# Mutating a nanobody against a nitrite reductase subunit

The target, the small subunit of nitrite reductase (NAD(P)H) from Dietzia: MGRRAPRRDRRLPGRRLIPGRGVAALLPDGRQVAVYKIDDDEVRALCNIDPVARAAVMSRGLVGDRAGEPAVISPIGKQAYALADGRGLDDPSHGLSVFPARVAADGTVFVATQPAVRHARVIAA

The starting binder, a 124-residue nanobody (VHH): QVQLVESGGGLVQPGGSLRLSCAASGFVVRAYDMGWFRQDPGKEREFVAALFSVNGGTAYADSVKGRFTISRDNAKNTLYLQMNNPKPEDTAVYYCARLKSYPDEITTESVKYWGQGTQVTVSS

Modelled complex:
Amino acid sequence: MGRRAPRRDRRLPGRRLIPGRGVAALLPDGRQVAVYKIDDDEVRALCNIDPVARAAVMSRGLVGDRAGEPAVISPIGKQAYALADGRGLDDPSHGLSVFPARVAADGTVFVATQPAVRHARVIAA
Amino acid sequence: QVQLVESGGGLVQPGGSLRLSCAASGFVVRAYDMGWFRQDPGKEREFVAALFSVNGGTAYADSVKGRFTISRDNAKNTLYLQMNNPKPEDTAVYYCARLKSYPDEITTESVKYWGQGTQVTVSS
Repeated sequence: MGRRAPRRDRRLPGRRLIPGRGVAALLPDGRQVAVYKIDDDEVRALCNIDPVARAAVMSRGLVGDRAGEPAVISPIGKQAYALADGRGLDDPSHGLSVFPARVAADGTVFVATQPAVRHARVIAA
Repeated sequence: QVQLVESGGGLVQPGGSLRLSCAASGFVVRAYDMGWFRQDPGKEREFVAALFSVNGGTAYADSVKGRFTISRDNAKNTLYLQMNNPKPEDTAVYYCARLKSYPDEITTESVKYWGQGTQVTVSS
């Protein structure tokens, strides 16, 4: 059992997420994330700030795909971003920070309070 | 219709090499966390390797680290496991897997879709 670390996840009720729609959530440090449901047990979380429009609008973006890759299109900036890694699909010079997110067995959504690190380390069983 | 089809299994001698492939359909491999598991008869499936969609990070079971390499080819929508210097204890059915997002630990409960498996036999 080792030492308990501080909680690094923001909880969201999963029933408020609808496939194809985003929900804005506020992290403890004041950053705003957009959380999208792409399947019953699959979510993605990205920075809510559109880097082109410089406005917190990504949760209102249109969710779809580009050649099968799940993406969100800014409602103002009109650029698409990949939901998995935040890269700009129309303009690679822009991207969104990605916040790891999961759906627990009871449907609760957890969103990391910090953006993804470059190389995640996972201890295998 | 998500499908994962493994290929490339077979008989290999210790110290040789073998490359497993997993052709994916119904989704784009780049957009999801992916992994390989393996199973001996009568035992539970065990984690082998993972490739994460965010930042392209990888993770390996200690028993294969330094010998196996997970990778993908986005143009072919295919996941790979390069098995170098295989040992008799690597004999197993190998399964391609699409993982649920951001698992706390990678276990069989982290898997959303399984492939059908491919047999790898390392001669003793």

The site on the target mixes charged residues (Asp39, Asp41, Glu42, Arg44, Arg87, Arg102) with small or nonpolar ones (Gly68, Val98, Pro100, Ala101, Ala116). All three binding loops of the nanobody, CDR1, CDR2 and CDR3, reach it. Numbering is sequential along each chain and follows no antibody scheme.

Every structure here is modeled, and every binding outcome is a prediction, not a measurement. Each design makes one mutation in the template, meaning the best binder so far, and is compared with it.

## 1. Ala31 to Ser

In CDR1, Ala31 hydrogen-bonds through its backbone to the target's Arg44. Can it become Ser without a loss of binding?

Yes, predicted binding holds steady, and the template stays. The backbone bond survives, as suits a contact that needs no particular side chain, although the binder's Ser101 loses its own bond to Arg44.

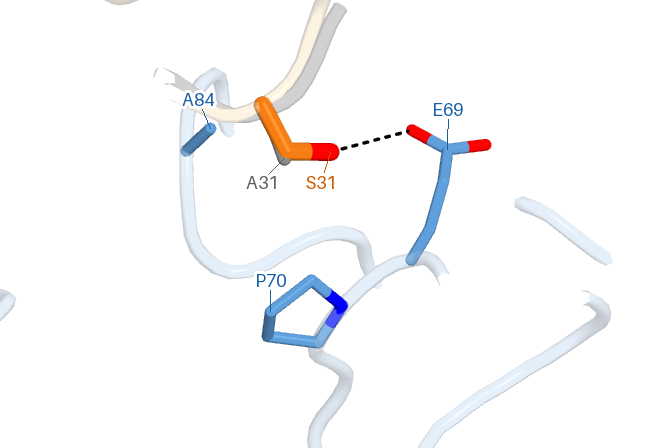
Ala31 to Ser, with the old side chain gray, the new one orange, and target residues Glu69, Pro70 and Ala84 blue. These views use one predicted model apiece and draw its polar contacts as dashes; the text goes by what most predictions agree on, which may be fewer bonds.

## 2. Asn55 to Ser

Asn55, in CDR2, only grazes the target's Val117 and His119. Would Ser make the binder better or worse?

Neither, by prediction, so it is not adopted. Ser55 grazes the same residues. Elsewhere, CDR3 gains contacts with target Asp9, Ala101 and Arg102 while losing bonds to Glu42 and Arg44, changes that may cancel out.

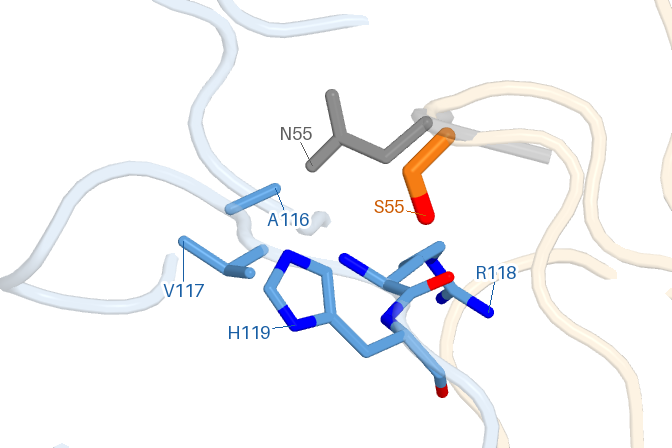
Asn55 to Ser, beside target residues Ala116, Val117, Arg118 and His119.

## 3. Arg30 to Glu

Arg30, in CDR1, lies against the target's Arg87 despite their shared positive charge. If Glu here were the only difference, would binding remain the same?

No, predicted binding falls sharply, and the model cannot place the binder reliably. Reversing the charge looks attractive on paper, but the target's acidic Glu69 and Asp85 are also nearby and may repel Glu.

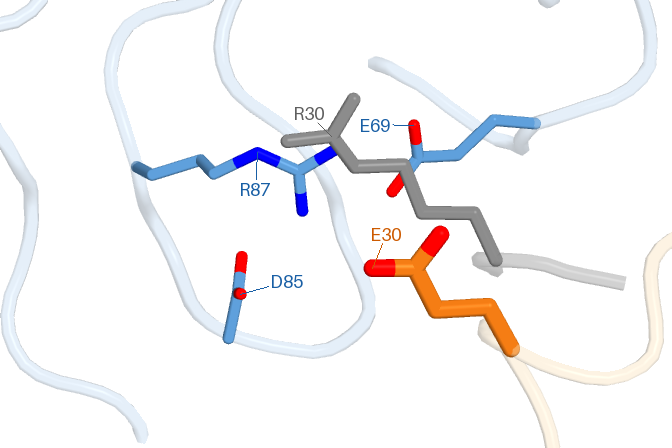
Arg30 to Glu, with target residues Glu69, Asp85 and Arg87.

## 4. Ser101 to Ile

Ser101, in CDR3, hydrogen-bonds to the target's Arg44. Will Ile let the binder engage more strongly?

No, less strongly, the model predicts. The binder shifts, and Ile101 merely brushes target Arg102. A branched hydrocarbon side chain cannot replace the hydroxyl's bond and may be too bulky here.

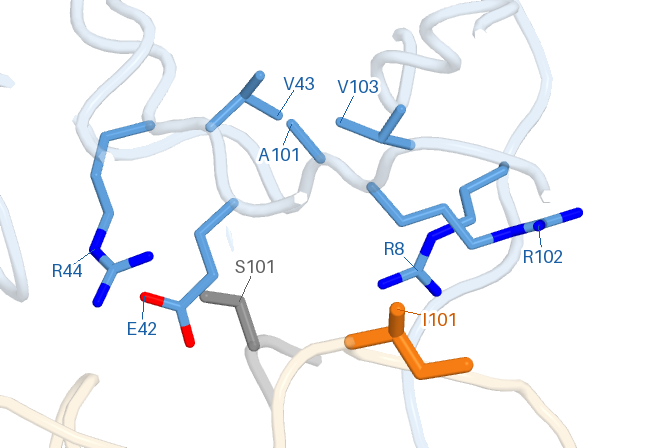
Ser101 to Ile, among target residues including Glu42, Arg44 and Arg102.

## 5. Ser101 to Asp

Ser101's partner on the target, Arg44, is positively charged. Would a negative Asp at position 101 be worth keeping?

No, predicted binding declines steeply. Asp101 does form a salt bridge with Arg44, and the binder's Tyr32 gains a hydrogen bond to target Glu42, but the pose moves. Burying a charge near that same Glu42 may cost more than the bridge returns. Together with the Ile result, this suggests a need for something small, polar and neutral.

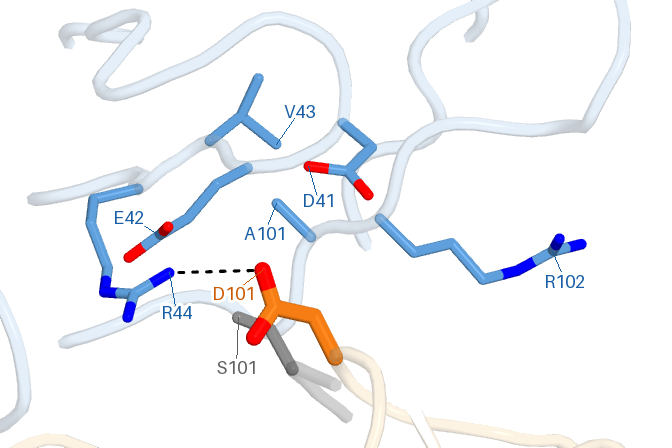
Ser101 to Asp, near target residues Asp41, Glu42, Arg44 and Arg102.

## 6. Tyr32 to Gln

Tyr32, in CDR1, rests against the target's Glu42. Is the Gln variant an upgrade or a downgrade?

A large predicted downgrade. Gln32 hardly reaches target Glu42 and Arg44, and the binder repositions, with its Lys112 gaining a salt bridge to Glu42. The ring probably supplies a broad, rigid surface that a flexible amide cannot.

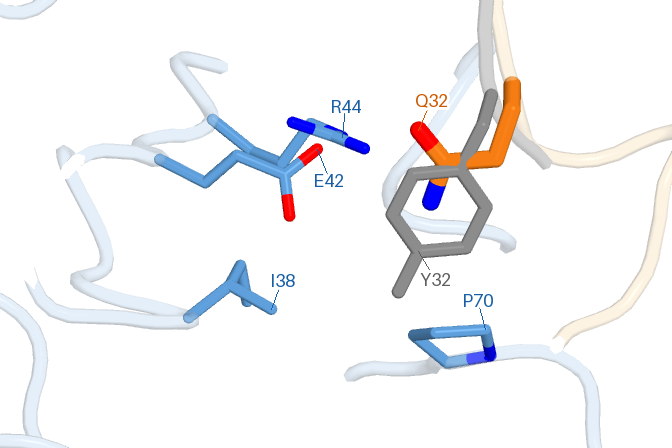
Tyr32 to Gln, with target residues Ile38, Glu42, Arg44 and Pro70.

## 7. Arg30 to Pro

The template's Arg30 still sits beside the like-charged Arg87 of the target. Can Pro replace it without weakening binding?

No, binding is predicted to drop. Pro30 makes no lasting contact with the target, and the pose changes. Since Glu also fares poorly, the packing of the long Arg side chain seems to outweigh any repulsion.

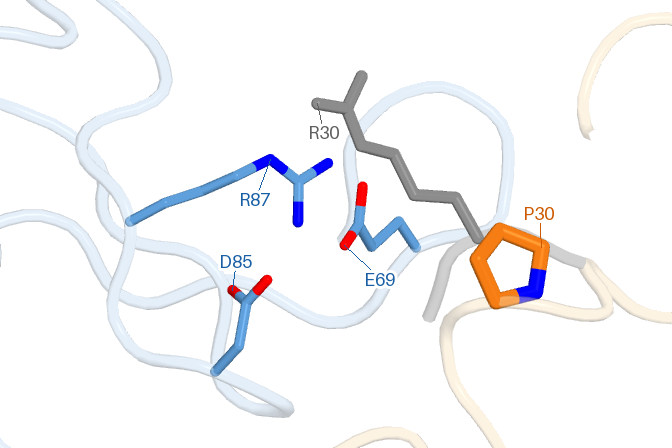
Arg30 to Pro, near target residues Glu69, Asp85 and Arg87.

## 8. Ala31 to Asn

Ala31 uses only its backbone to bond to the target's Arg44. Would the larger Asn help or hurt the binder's hold on the target?

It hurts badly, by prediction. No dependable pose emerges, so there are no new contacts to interpret. Because Ser is tolerated, limited room is a plausible cause.

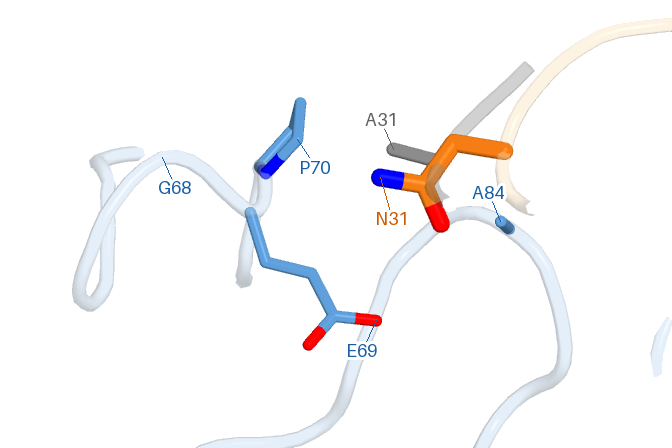
Ala31 to Asn, beside target residues Gly68, Glu69, Pro70 and Ala84.

## 9. Val28 to Tyr

Val28, in CDR1, sits against the target's Gly68. With Tyr as the only change, would binding stay the same?

No, it is expected to decrease. Tyr28 covers target Gly68 and Glu69, and the displaced binder gains other contacts, including a salt bridge from its Arg30 to target Asp85. These gains do not explain the decline, though the ring may force a poorer overall fit.

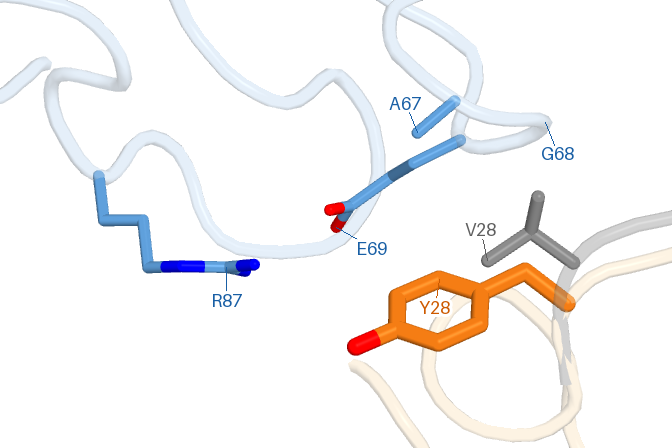
Val28 to Tyr, with target residues Ala67, Gly68, Glu69 and Arg87.

## 10. Asn55 to Trp

Asn55 is only just within reach of the target's Val117 and His119. Will a large Trp strengthen the interaction?

No, predicted strength is about the same, and Asn stays. Trp55 lies against target Pro100 and Ala116, while CDR3 trades bonds to target Glu42 and Arg44 for bonds to Asp9 and Ala101. With both Ser and Trp tolerated, size seems to matter little here.

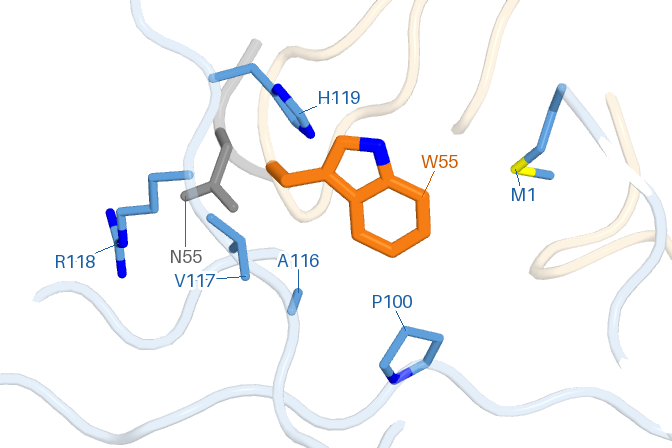
Asn55 to Trp, near target residues Pro100, Ala116, Val117 and His119.

## 11. Leu99 to Tyr

Leu99, in CDR3, makes only glancing contact with the target's Glu42. Would Tyr be worth adopting?

No, modeled binding declines. Tyr99 engages Glu42 no better, and the binder's Val54 loses touch with target Ala116. The contacts explain little, but Leu may help shape the loops from within.

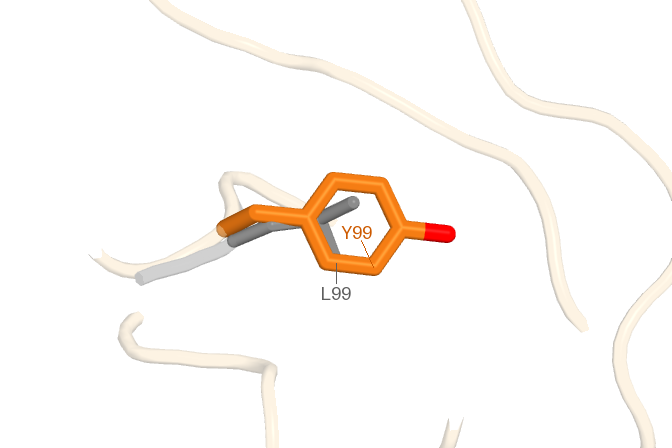
Leu99 to Tyr, with no target residue close enough to be drawn.

## 12. Lys100 to Asn

Lys100, in CDR3, skims the target's Asp41 and Glu42. Is Asn an upgrade or a downgrade?

Neither: the prediction is a sideways move, so the starting binder remains the template. Asn100 skims the same pair, while the binder shifts and CDR3 exchanges contacts as in design 2. The lysine's charge apparently contributes little, even near two acids.

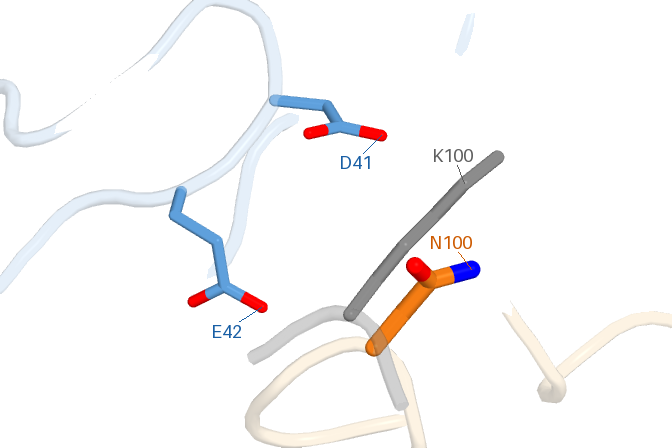
Lys100 to Asn, beside target residues Asp41 and Glu42.

## 13. Asp104 to Glu

Asp104, in CDR3, forms a salt bridge with the target's Arg102. Can it become Glu without sacrificing binding?

Yes, binding is predicted to improve, and this design becomes the template. Glu104 keeps the bridge and also lies against Arg102, probably thanks to its extra methylene. The binder's Ser101 switches its hydrogen bond from target Arg44 to the backbone of Ala101.

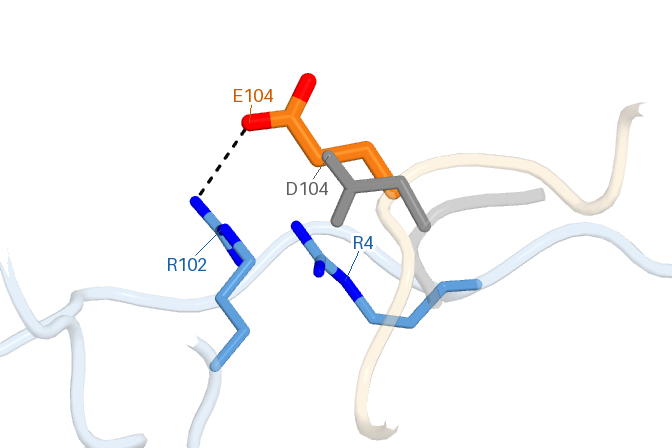
Asp104 to Glu, with target residues Arg4 and Arg102.

## 14. Glu105 to Met

Next along CDR3, Glu105 has no consistent partner on the target. Would Met make the binder better or worse?

Worse, the model predicts, so Glu stays. Met105 reaches target Ala125, a gain that leaves the decline unexplained. A charged side chain may simply suit this peripheral position better than an oily one.

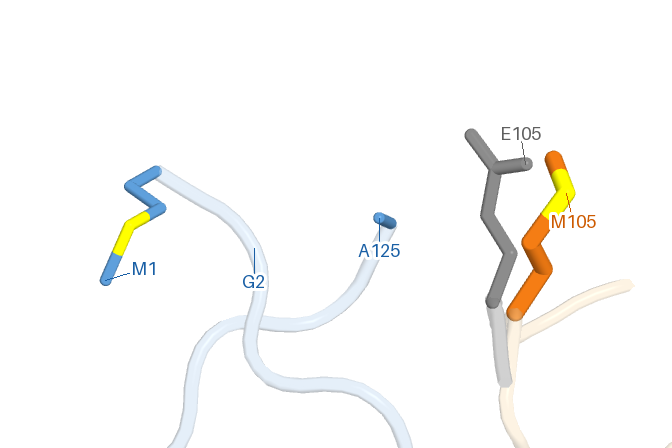
Glu105 to Met, near target residues Met1, Gly2 and Ala125.

## 15. Glu104 to Arg

The template's Glu104 both touches the target's Arg102 and pairs with its charge. If Arg took its place, would binding remain the same?

Yes, predicted binding is about level, and the template keeps Glu. Arg104 lies against Arg102 despite the like charge, and the binder moves, bringing its Tyr32 against target Glu42 and its Asn55 against target His119. Length may matter more than charge at 104, or those contacts may offset the lost bridge.

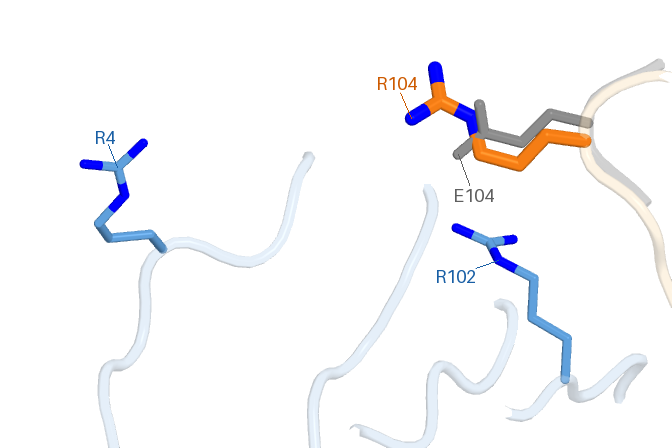
Glu104 to Arg, with target residues Arg4 and Arg102.

## 16. Val54 to Ala

Val54, in CDR2, makes nonpolar contact with the target's Val98 and Ala116. Will the smaller Ala let the binder engage more strongly?

Yes, more strongly by prediction, and the mutation joins Glu104 in the template. Ala54 retains only the Val98 contact, but the binder resettles and its Asn55 forms a backbone-to-backbone hydrogen bond with target His119. Trimming the side chain probably lets the two main chains approach.

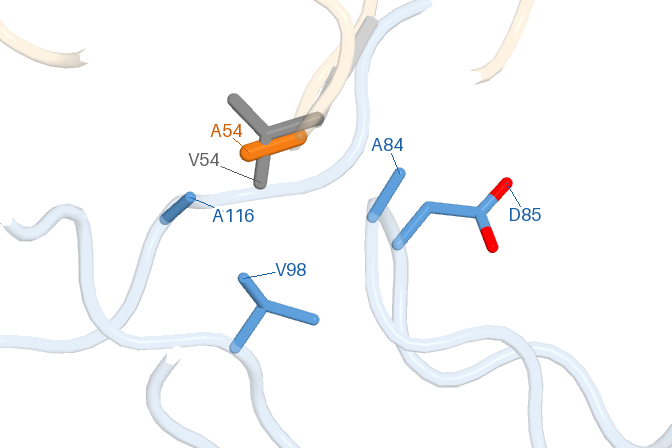
Val54 to Ala, among target residues Ala84, Asp85, Val98 and Ala116.

## 17. Ser53 to His

Ser53, also in CDR2, scarcely meets the target's Ala84 and Asp85. Would His be worth keeping?

Yes, predicted binding improves, and His enters the template. It nestles against target Arg44 and Ala84 and hydrogen-bonds to the Ala84 backbone, so the polar ring seems to fill space that Ser leaves empty.

Other binder residues adjust. Tyr32 reaches target Ile38, Arg98 takes over from Lys112 in bridging to target Asp39, and Ser101 trades its bond to target Ala101 for one from its backbone to Glu42.

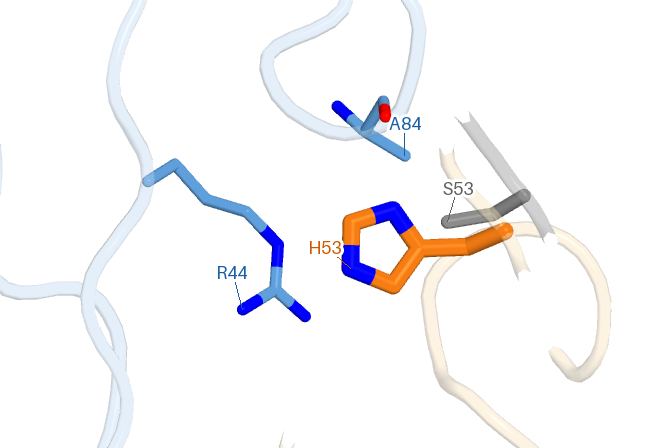
Ser53 to His, with target residues Arg44 and Ala84.

## 18. Ala31 to Asp

In the updated template, Ala31 still bonds through its backbone to the target's Arg44. Is Asp an upgrade or a downgrade?

A predicted downgrade, so Ala stays. In an altered pose, Asp31 keeps the bond and presses against target Glu69, Pro70 and Ala84. Repulsion from Glu69 may contribute, but the poor result for neutral Asn suggests crowding as well.

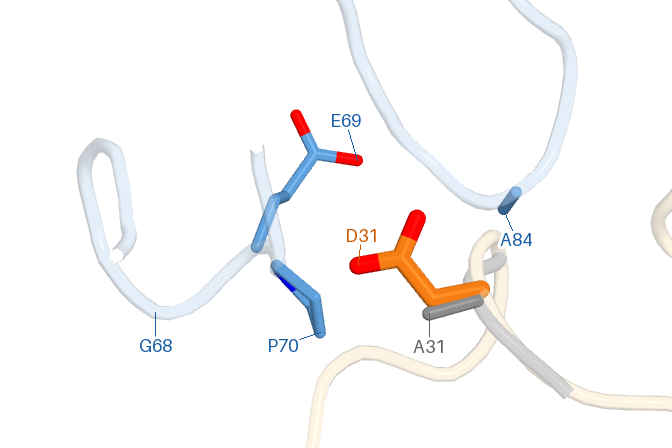
Ala31 to Asp, beside target residues Gly68, Glu69, Pro70 and Ala84.

## What the target wants from a binder

Design 17 is the best overall. It combines Ser53 to His, Val54 to Ala and Asp104 to Glu, has a confidently modeled interface, and is predicted to bind far better than the starting nanobody.

Its sequence: QVQLVESGGGLVQPGGSLRLSCAASGFVVRAYDMGWFRQDPGKEREFVAALFHANGGTAYADSVKGRFTISRDNAKNTLYLQMNNPKPEDTAVYYCARLKSYPEEITTESVKYWGQGTQVTVSS

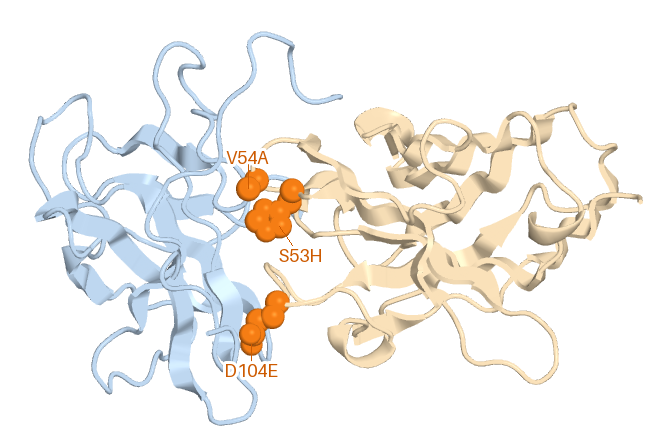
The final complex, with the target pale blue, the binder pale orange, and the side chains that differ from the start as orange spheres.

In CDR1, the predictions favor the original residues: compact Val28 on target Gly68, long Arg30 against target Glu69 and Arg87, a small residue at 31 with its backbone bonded to target Arg44, and aromatic Tyr32 on target Ile38 and Glu42. In CDR2, they favor a polar ring at 53, against target Arg44 and Ala84, beside a small side chain at 54 on target Val98.

In CDR3, they favor small, neutral Ser101, bonded to target Glu42 and Arg44, and a long side chain such as Glu at 104 along target Arg102. The binder's Tyr102 spreads across a patch including target Asp9, Pro100 and Ala101, while its Arg98 and Lys112 bridge to target Asp39 and Asp41, respectively. These binder residues look important but are untested by mutation. Binder positions 55 and 100 tolerate the replacements tried.

The predictions argue against added bulk at binder positions 28, 31, 99 and 101, acids at 30, 31 and 101, Pro at 30, Gln in place of the ring at 32, and Met at 105. On a surface where opposite charges sit so close together, they favor a side chain that fits its whole neighborhood over one that complements a single charge.